# Tuning a nanobody against a DUF2283 protein

A lone arginine sits among the acidic and hydrophobic side chains of this site on a DUF2283 domain-containing protein from Methanomassiliicoccales. The binder is a nanobody (VHH). Every structure and every effect on binding described here comes from computation, not experiment.

Target sequence: MDIVEGIVKKRLEALRSRGDGSSYEDDHMETECGTRGLIRITDRQGEVVGLEFIEPEDLWFDPDAVEEYAETLEDGISVTVIVPDEERLRAEATLREEVGREVKVLSYSEIGKLS

Starting nanobody: QVQLVESGGGSVQAGGSLRLSCAASGTISKLYSVGWFRQAPGKEREGVAALITHDGTTYYADSVKGRFTVSLDNAKNTVYLQMNSLKPEDTALYYCAAMRFAKAVGIGPNYFKYWGQGTQVTVSA

Structure prediction before any mutation:
Amino acid sequence: MDIVEGIVKKRLEALRSRGDGSSYEDDHMETECGTRGLIRITDRQGEVVGLEFIEPEDLWFDPDAVEEYAETLEDGISVTVIVPDEERLRAEATLREEVGREVKVLSYSEIGKLS
Amino acid sequence: QVQLVESGGGSVQAGGSLRLSCAASGTISKLYSVGWFRQAPGKEREGVAALITHDGTTYYADSVKGRFTVSLDNAKNTVYLQMNSLKPEDTALYYCAAMRFAKAVGIGPNYFKYWGQGTQVTVSA
């Protein structure tokens, strides 16, 4: 199991433990820069209300990834970007500047954190 | 920028088959989702079928399940809609649509950003 897949499974377990009626679906995407993990959060009406991106090293900095975070927030969908522990501070500073202060950044060790 | 060009529309008798093609101007596997939508005169645009490019997951409207198949040919950079057992109510302008980003899941049109100009399908009794 690659590291990103493991983080997705643990994060998904944490999110589902909230019992808030939301639906949580995971996905994995291979890119030229590595495999990214995804969790899609939908409300009881079936609308996508959140996306969580579990990024391998450096992928959060890719221009296509940054554009995705920004466009997702513009549609009123929450965005959490989960990055390796050693990139956590740099990723948060950069993404808040490039995407906006509404983006949430967590590290792999913080995936139990629900709010 | 993604440009989408549909082809393969035409007229057929009820019970017939038709295959629509949608060619993309970029690498289609870099899109998250690609789908087919249709609009009959005086009606709202509705989703027909969609495909998640990286894993092949498909979604279908109930009205077309078992009759239509969406598929992807990465080598030809083309998505297809195979339409079998066609009915007069399938008559519509069929659009290919795509999105690069994971918010576009299922057959709801609201999150699809790139649209072709459409190809007409007409099914006569």
């Amino acid at each position: 199991m690659d590291i990103v897949e493991g983080i997705v499974k643990k994060r998904l377990e944490a999110l589902r433990s909230r019992g808030d009626g939301s639906s949580y679906e995971d996905d994995h995407m291979e890119t030229e820069c590595g495999t990214r993990g995804l969790i899609r959060i939908t409300d009881r009406q079936g609308e996508v209300v959140g996306l969580e991106f579990i990024e391998p090293e450096d992928l959060w900095f890719d221009p296509d990834a940054v554009e995705e975070y920004a466009e997702t927030l513009e549609d009123g969908i929450s965005v959490t970007v989960i990055v390796p522990d050693e990139e956590r501070l740099r990723a948060e500073a950069t993404l808040r500047e490039e995407v906006g202060r509404e983006v949430k950044v967590l590290s792999y060790s913080e995936i139990g954190k629900l709010s | 920028q993604v440009q989408l060009v549909e082809s393969g529309g035409g007229s057929v008798q009820a019970g017939g088959s038709l295959r629509l093609s949608c060619a993309a101007s970029g690498t289609i596997s870099k899109l998250y989702s690609v789908g087919w939508f249709r609009q009959a005169p005086g009606k709202e645009r509705e989703g027909v079928a969609a495909l998640i490019t990286h894993d092949g997951t498909t979604y279908y409207a109930d009205s077309v399940k078992g009759r239509f198949t969406v598929s992807l040919d990465n080598a030809k950079n083309t998505v297809y809609l195979q339409m079998n057992s066609l009915k007069p109510e399938d008559t519509a302008l069929y659009y290919c649509a795509a999105m690069r980003f994971a918010k576009a899941v299922g057959i709801g049109p609201n999150y699809f950003k790139y649209w072709g100009q459409g190809t007409q399908v007409t099914v006569s009794a």

Numbering runs sequentially along each chain rather than following an antibody scheme. The target's arginine, R40, lies on a strand, as do its D27, H28, M29 and L38, while its D64, E67, E68, E71 and D75 form an acidic helical surface. Each round makes one substitution in the baseline, the best nanobody so far.

## 1. Y32W in CDR1

Problem: The binder's Y32 hydrogen-bonds to target D27 and R40 and rests against M29. State whether Y32W is predicted to be favourable or unfavourable for binding.

Solution: Strongly unfavourable, by prediction, so Y32 stays. No reliable bound arrangement emerges. Tryptophan is bulkier and lacks the hydroxyl that can both donate and accept hydrogen bonds, so it probably cannot link the two target charges.

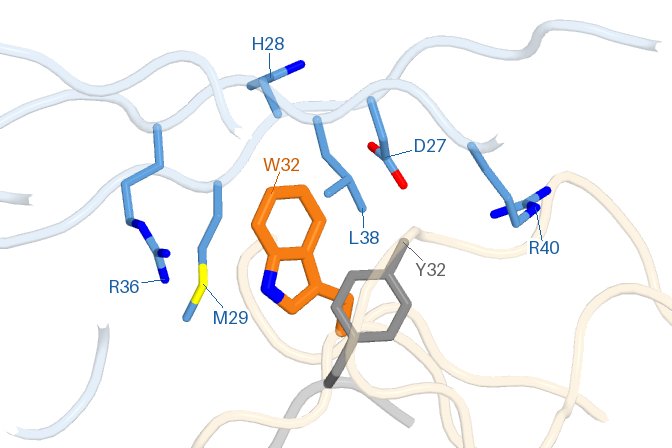
Y32W near target D27, M29 and R40, with the old side chain gray, the new one orange and target residues blue. Each close-up shows one of several predicted models, with close polar atoms joined by dashes; only those that persist from model to model count as bonds in the text.

## 2. F101Y in CDR3

Problem: The binder's F101 lies against target E67, E68 and E71. Can I order F101Y without worrying about losing binding?

Solution: No, binding likely drops, and F101 stays. The nanobody shifts, with tyrosine hydrogen-bonding to target D75 and touching L51, E68, E71, T72 and I77. New salt bridges form elsewhere, but binder Y32 loses its bond to target R40, and binder A102 loses target L38 and E68. The longer, polar-tipped ring may fit poorly in the original position.

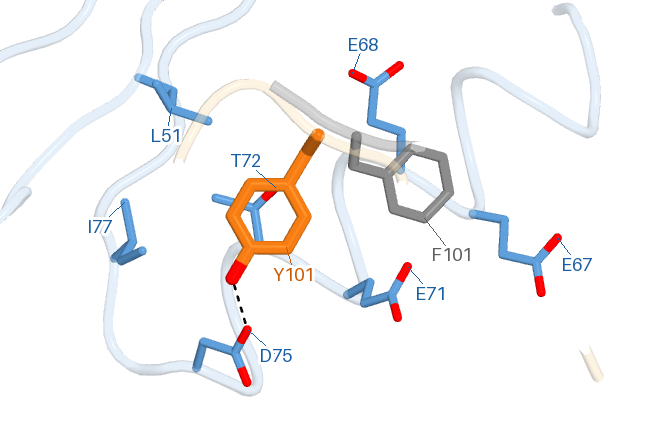
F101Y with target E67, E68, E71 and D75.

## 3. R100L in CDR3

Problem: The binder's R100 forms salt bridges with target D64 and E67. What happens to binding when the binder carries R100L?

Solution: Binding probably deteriorates, so R100 stays. Leucine finds no lasting contact, and binder A102 loses its hold on target L38 and E68. A shorter, uncharged side chain seems a poor partner for two carboxylates.

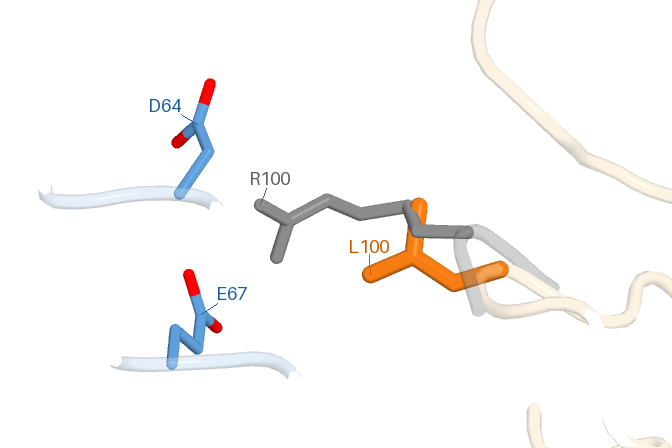
R100L with target D64 and E67.

## 4. R100Y in CDR3

Problem: Would R100Y, replacing the arginine that pairs with target D64 and E67, be considered an affinity-maturing change?

Solution: No, it erodes predicted affinity and is set aside. Tyrosine only grazes target M29, and extra packing elsewhere does not make up for it. Both replacements give up the salt bridges, suggesting that positive charge matters here.

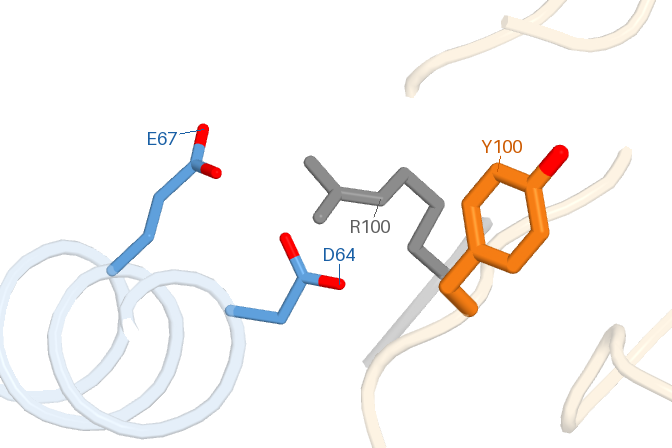
R100Y with target D64 and E67.

## 5. D55N in CDR2

Problem: The binder's D55 sits close to another aspartate, target D27. State whether D55N is predicted to be favourable or unfavourable for binding.

Solution: Favourable, by prediction, and D55N joins the baseline. Asparagine makes only faint contact with target D27, while binder Y111 gains packing against target D75. The likely benefit is relief of repulsion, since the amide keeps aspartate's shape without its charge.

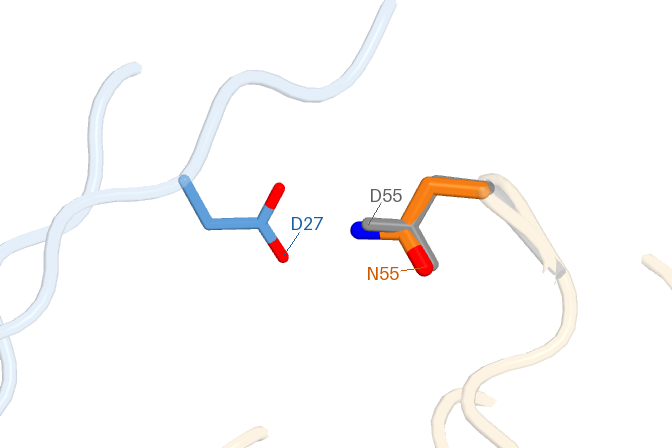
D55N with target D27.

## 6. I52L in CDR2

Problem: The binder's I52 only brushes target D27 and R40. Can I order I52L without worrying about losing binding?

Solution: Yes, predicted binding holds steady, though without a gain the baseline keeps I52. Leucine just reaches target D27. Exchanging similar hydrophobic side chains at the fringe of the interface probably changes little.

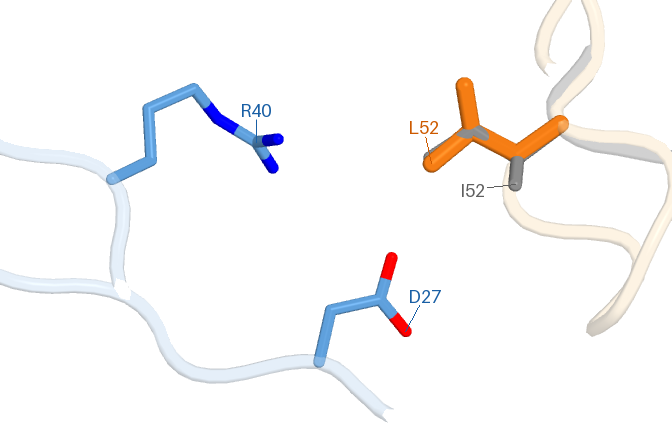
I52L with target D27 and R40.

## 7. Y32R in CDR1

Problem: The binder's Y32 links target D27 and R40 and touches M29. What happens to binding when the binder carries Y32R?

Solution: Binding probably deteriorates sharply, so Y32 stays. The model cannot place the nanobody with confidence. Arginine might pair with target D27, but it would also face the like charge of R40. As with tryptophan, the ring-mounted hydroxyl that suits both partners is gone.

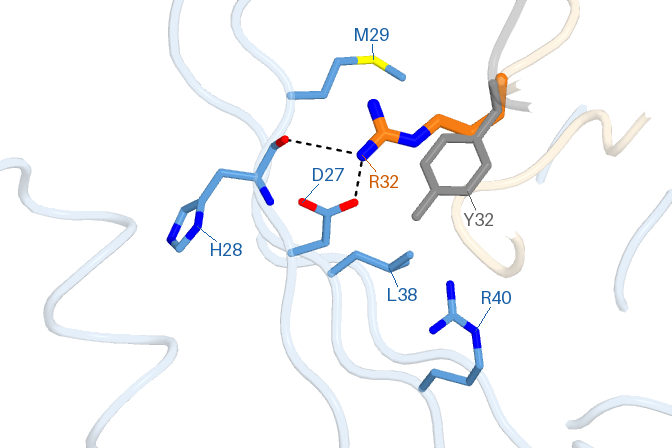
Y32R with target D27, M29 and R40.

## 8. F101Y in CDR3

Problem: With D55N in place, binder F101 still lies on target E67, E68 and E71. Would F101Y now be considered an affinity-maturing change?

Solution: No, predicted affinity falls, and the baseline stands. The nanobody again shifts as tyrosine bonds to target D75. Binder R100 trades its salt bridge with target D64 for one with E71, and binder A102 loses target L38 and E68. The new contacts apparently do not repay those lost.

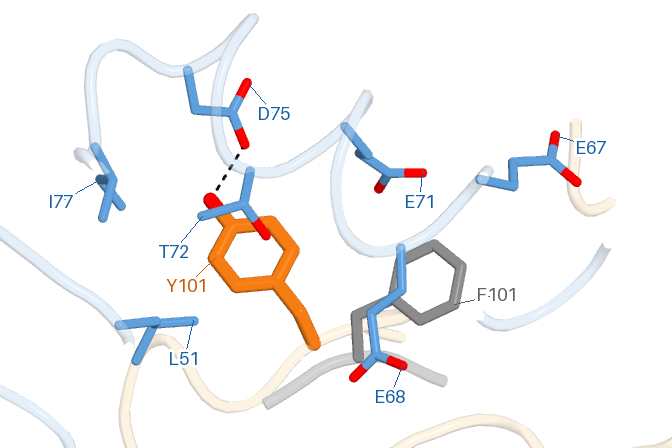
F101Y with target L51, E68, E71 and D75.

## 9. K103W in CDR3

Problem: The binder's K103 forms salt bridges with target E71 and D75. State whether K103W is predicted to be favourable or unfavourable for binding.

Solution: The prediction is strongly unfavourable, and K103 stays. Tryptophan packs against target V48, L51, T72, D75 and I77, but both salt bridges vanish. Binder Y111 also loses its packing, and binder K113 its bridge to target E71. Broad hydrophobic contact seems no substitute for charge pairing here.

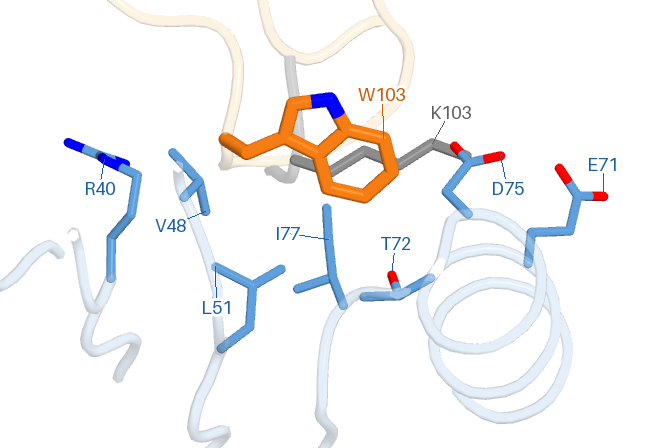
K103W with target V48, L51, E71, D75 and I77.

## 10. A102D in CDR3

Problem: The binder's A102 nestles against target L38, and its backbone hydrogen-bonds to R40 and E68. Can I order A102D without worrying about losing binding?

Solution: No, binding likely drops steeply, so A102 stays. No dependable complex is found. Although target R40 is nearby, aspartate would probably force a larger, charged group against hydrophobic L38 and close to acidic E68.

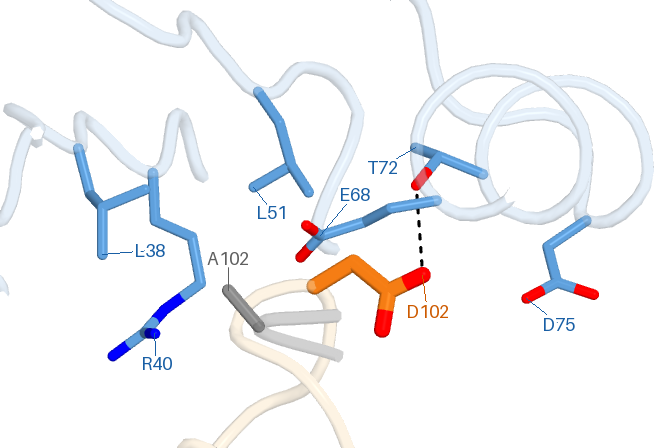
A102D with target L38, R40 and E68.

## 11. Y111R in CDR3

Problem: The binder's Y111 leans on target D75 and I77. What happens to binding when the binder carries Y111R?

Solution: Binding probably improves, and Y111R joins D55N in the baseline. Arginine keeps the contact with target I77 but forms no salt bridge, so direct contacts do not explain the gain. Longer-range attraction to the acidic surface is one possibility.

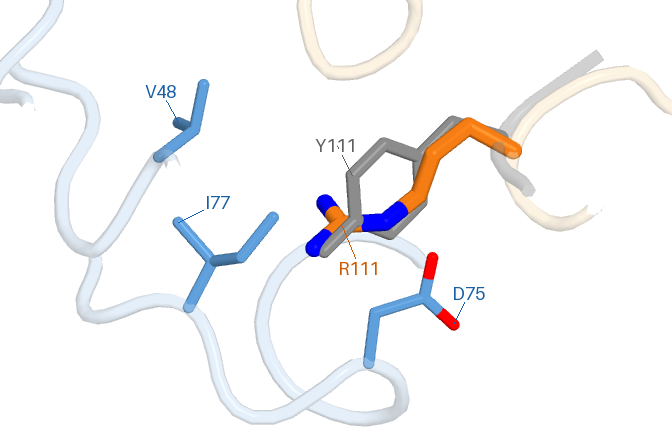
Y111R with target V48, D75 and I77.

## 12. F101S in CDR3

Problem: Would F101S, removing the ring that covers target E67, E68 and E71, be considered an affinity-maturing change?

Solution: No, predicted affinity stays about flat, and the baseline keeps F101. Serine touches only target E68. Binder K30 gains a salt bridge to target D64 as binder R100 loses its own and packs against target E67 and E68. The binder's Y32 bond to target R40 and its A102 contact with target L38 also disappear. Gains and losses may balance, and the ring appears dispensable.

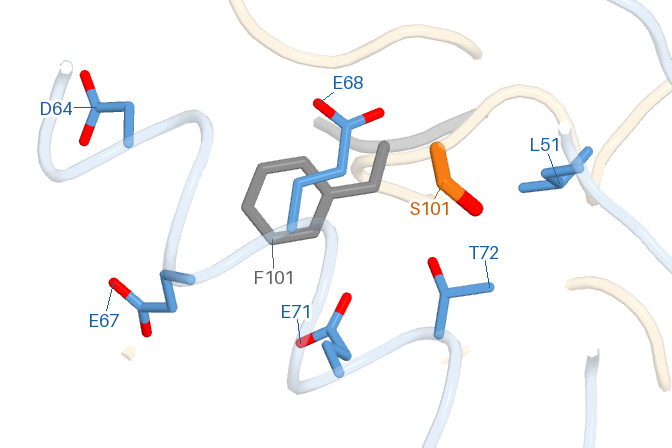
F101S with target D64, E67, E68 and E71.

## 13. K103P in CDR3

Problem: The binder's K103 pairs with target E71 and D75, also packing against the latter. State whether K103P is predicted to be favourable or unfavourable for binding.

Solution: Strongly unfavourable in the model, which finds no convincing placement, so K103 stays. Like tryptophan, proline removes the charge that serves both acids. It may also distort the CDR3 backbone.

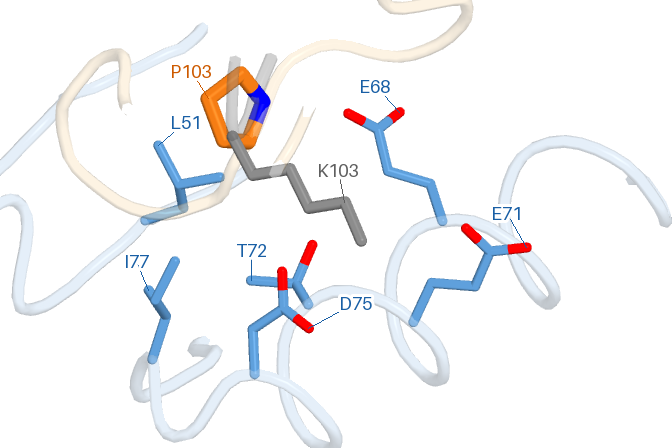
K103P laid onto the earlier design's pose, with target E71, D75 and I77.

## 14. F101R in CDR3

Problem: The binder's F101 rests on three target glutamates, E67, E68 and E71. Can I order F101R without worrying about losing binding?

Solution: No, binding likely drops a great deal, and F101 stays. No trustworthy complex emerges to show why, despite the apparent charge match. Since serine is tolerated, losing the ring is unlikely to be the whole cause. A long cation may fit badly between the binder's own R100 and K103.

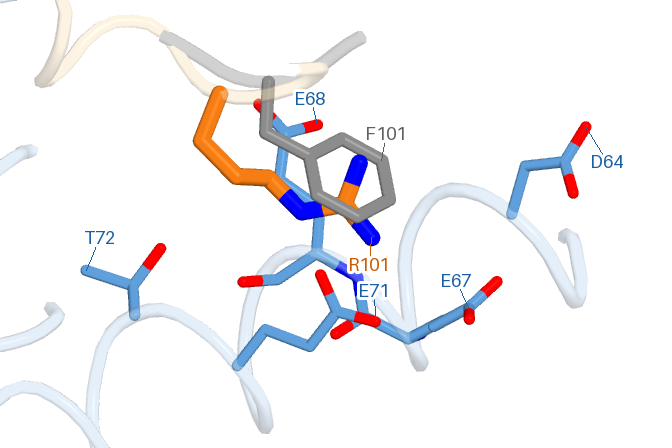
F101R with target E67, E68 and E71.

## 15. V105E in CDR3

Problem: The binder's V105 sits against target R40. What happens to binding when the binder carries V105E?

Solution: Binding probably deteriorates severely, so V105 stays. The bound position becomes uncertain. A salt bridge with target R40 looks plausible on paper, but glutamate gives up compact hydrophobic packing and may be repelled by target D27.

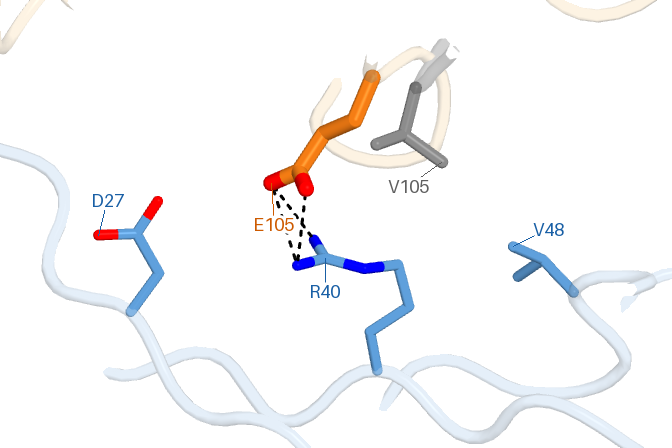
V105E with target D27, R40 and V48.

## 16. F101Y in CDR3

Problem: The baseline now has D55N and Y111R, with F101 on target E67, E68 and E71. Would F101Y be considered an affinity-maturing change here?

Solution: No, it erodes predicted affinity, and F101 stays. This time tyrosine keeps all three contacts and adds a hydrogen bond to target E67, so the contacts leave the loss unexplained. The earlier shifts cannot be the whole story. Taken with serine and arginine, the result hints that this position dislikes long side chains with polar tips.

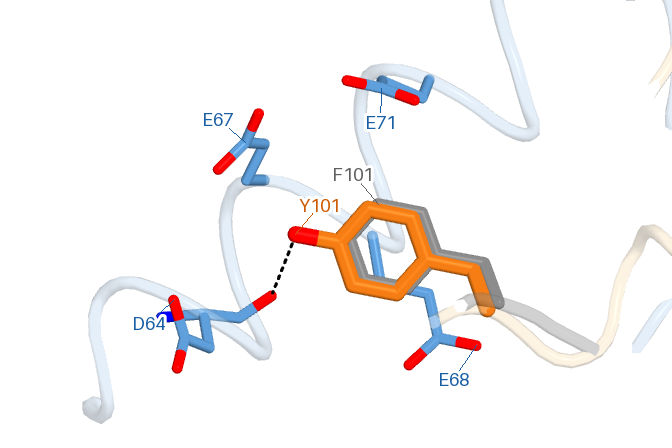
F101Y with target D64, E67, E68 and E71.

## 17. H54V in CDR2

Problem: The binder's H54 hydrogen-bonds to target D27 and the backbone of H28, and touches M29. State whether H54V is predicted to be favourable or unfavourable for binding.

Solution: Unfavourable, by prediction, so H54 stays. Valine merely packs against target H28. Its side chain cannot hydrogen-bond, which probably costs CDR2 its grip on this strand.

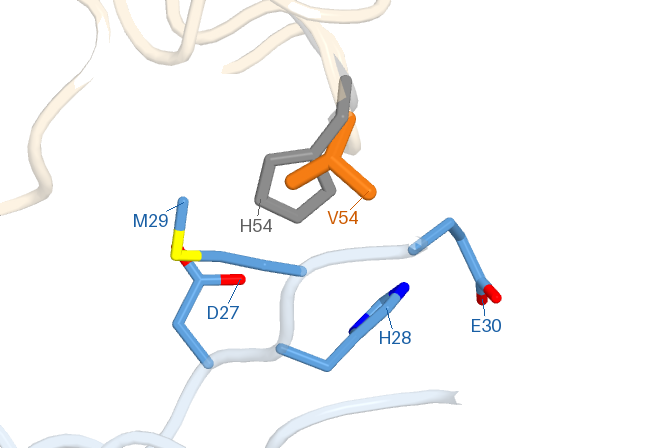
H54V with target D27, H28 and M29.

## 18. Y32W in CDR1

Problem: In the current baseline, binder Y32 bonds to target D27 and R40 and packs against M29 and L38. Can I order Y32W without worrying about losing binding?

Solution: No, binding likely drops sharply, and Y32 stays. Tryptophan only skims those four residues, while binder K103 gains a contact with target I77. The loss of both hydrogen bonds supports the inference that tyrosine's size and hydroxyl suit this spot.

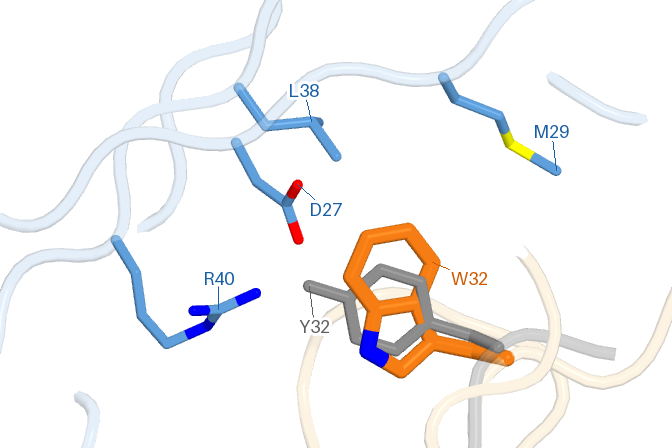
Y32W with target D27, M29, L38 and R40.

## The resulting design

The best nanobody carries D55N and Y111R. It is predicted to bind far better than the starting design, with moderate confidence in the modelled interface.

Final nanobody: QVQLVESGGGSVQAGGSLRLSCAASGTISKLYSVGWFRQAPGKEREGVAALITHNGTTYYADSVKGRFTVSLDNAKNTVYLQMNSLKPEDTALYYCAAMRFAKAVGIGPNRFKYWGQGTQVTVSA

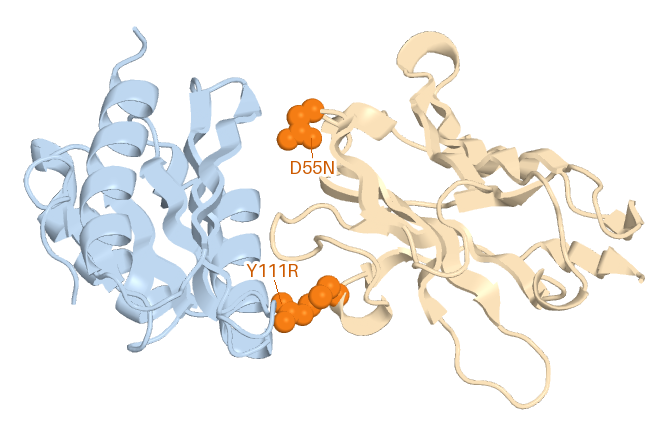
The whole final complex, with the target pale blue, the binder pale orange and the side chains that differ from the start as orange spheres.

## What this target wants

On the target's strands, the predictions favour tyrosine at binder position 32, linking target D27 and R40, and a hydrogen-bonding histidine at 54. They also favour small, nonpolar side chains at binder positions 102 and 105, against target L38 and R40 respectively.

On the acidic helical surface, they favour positive charge in particular places: binder R100 for target D64 and E67, and binder K103 for target E71 and D75. Binder K113 also pairs with target E71 but is untested. Arginine is preferred to tyrosine at binder position 111, beside target I77.

Binder position 52 tolerates leucine, and 101 accepts phenylalanine or serine but disfavours tyrosine and especially arginine. The predictions argue against acids at binder positions 55, 102 and 105, against tryptophan or arginine at 32, and against trading salt bridges or hydrogen bonds for hydrophobic contact. A nearby opposite charge on the target is not enough to make a charged substitution favourable in these models.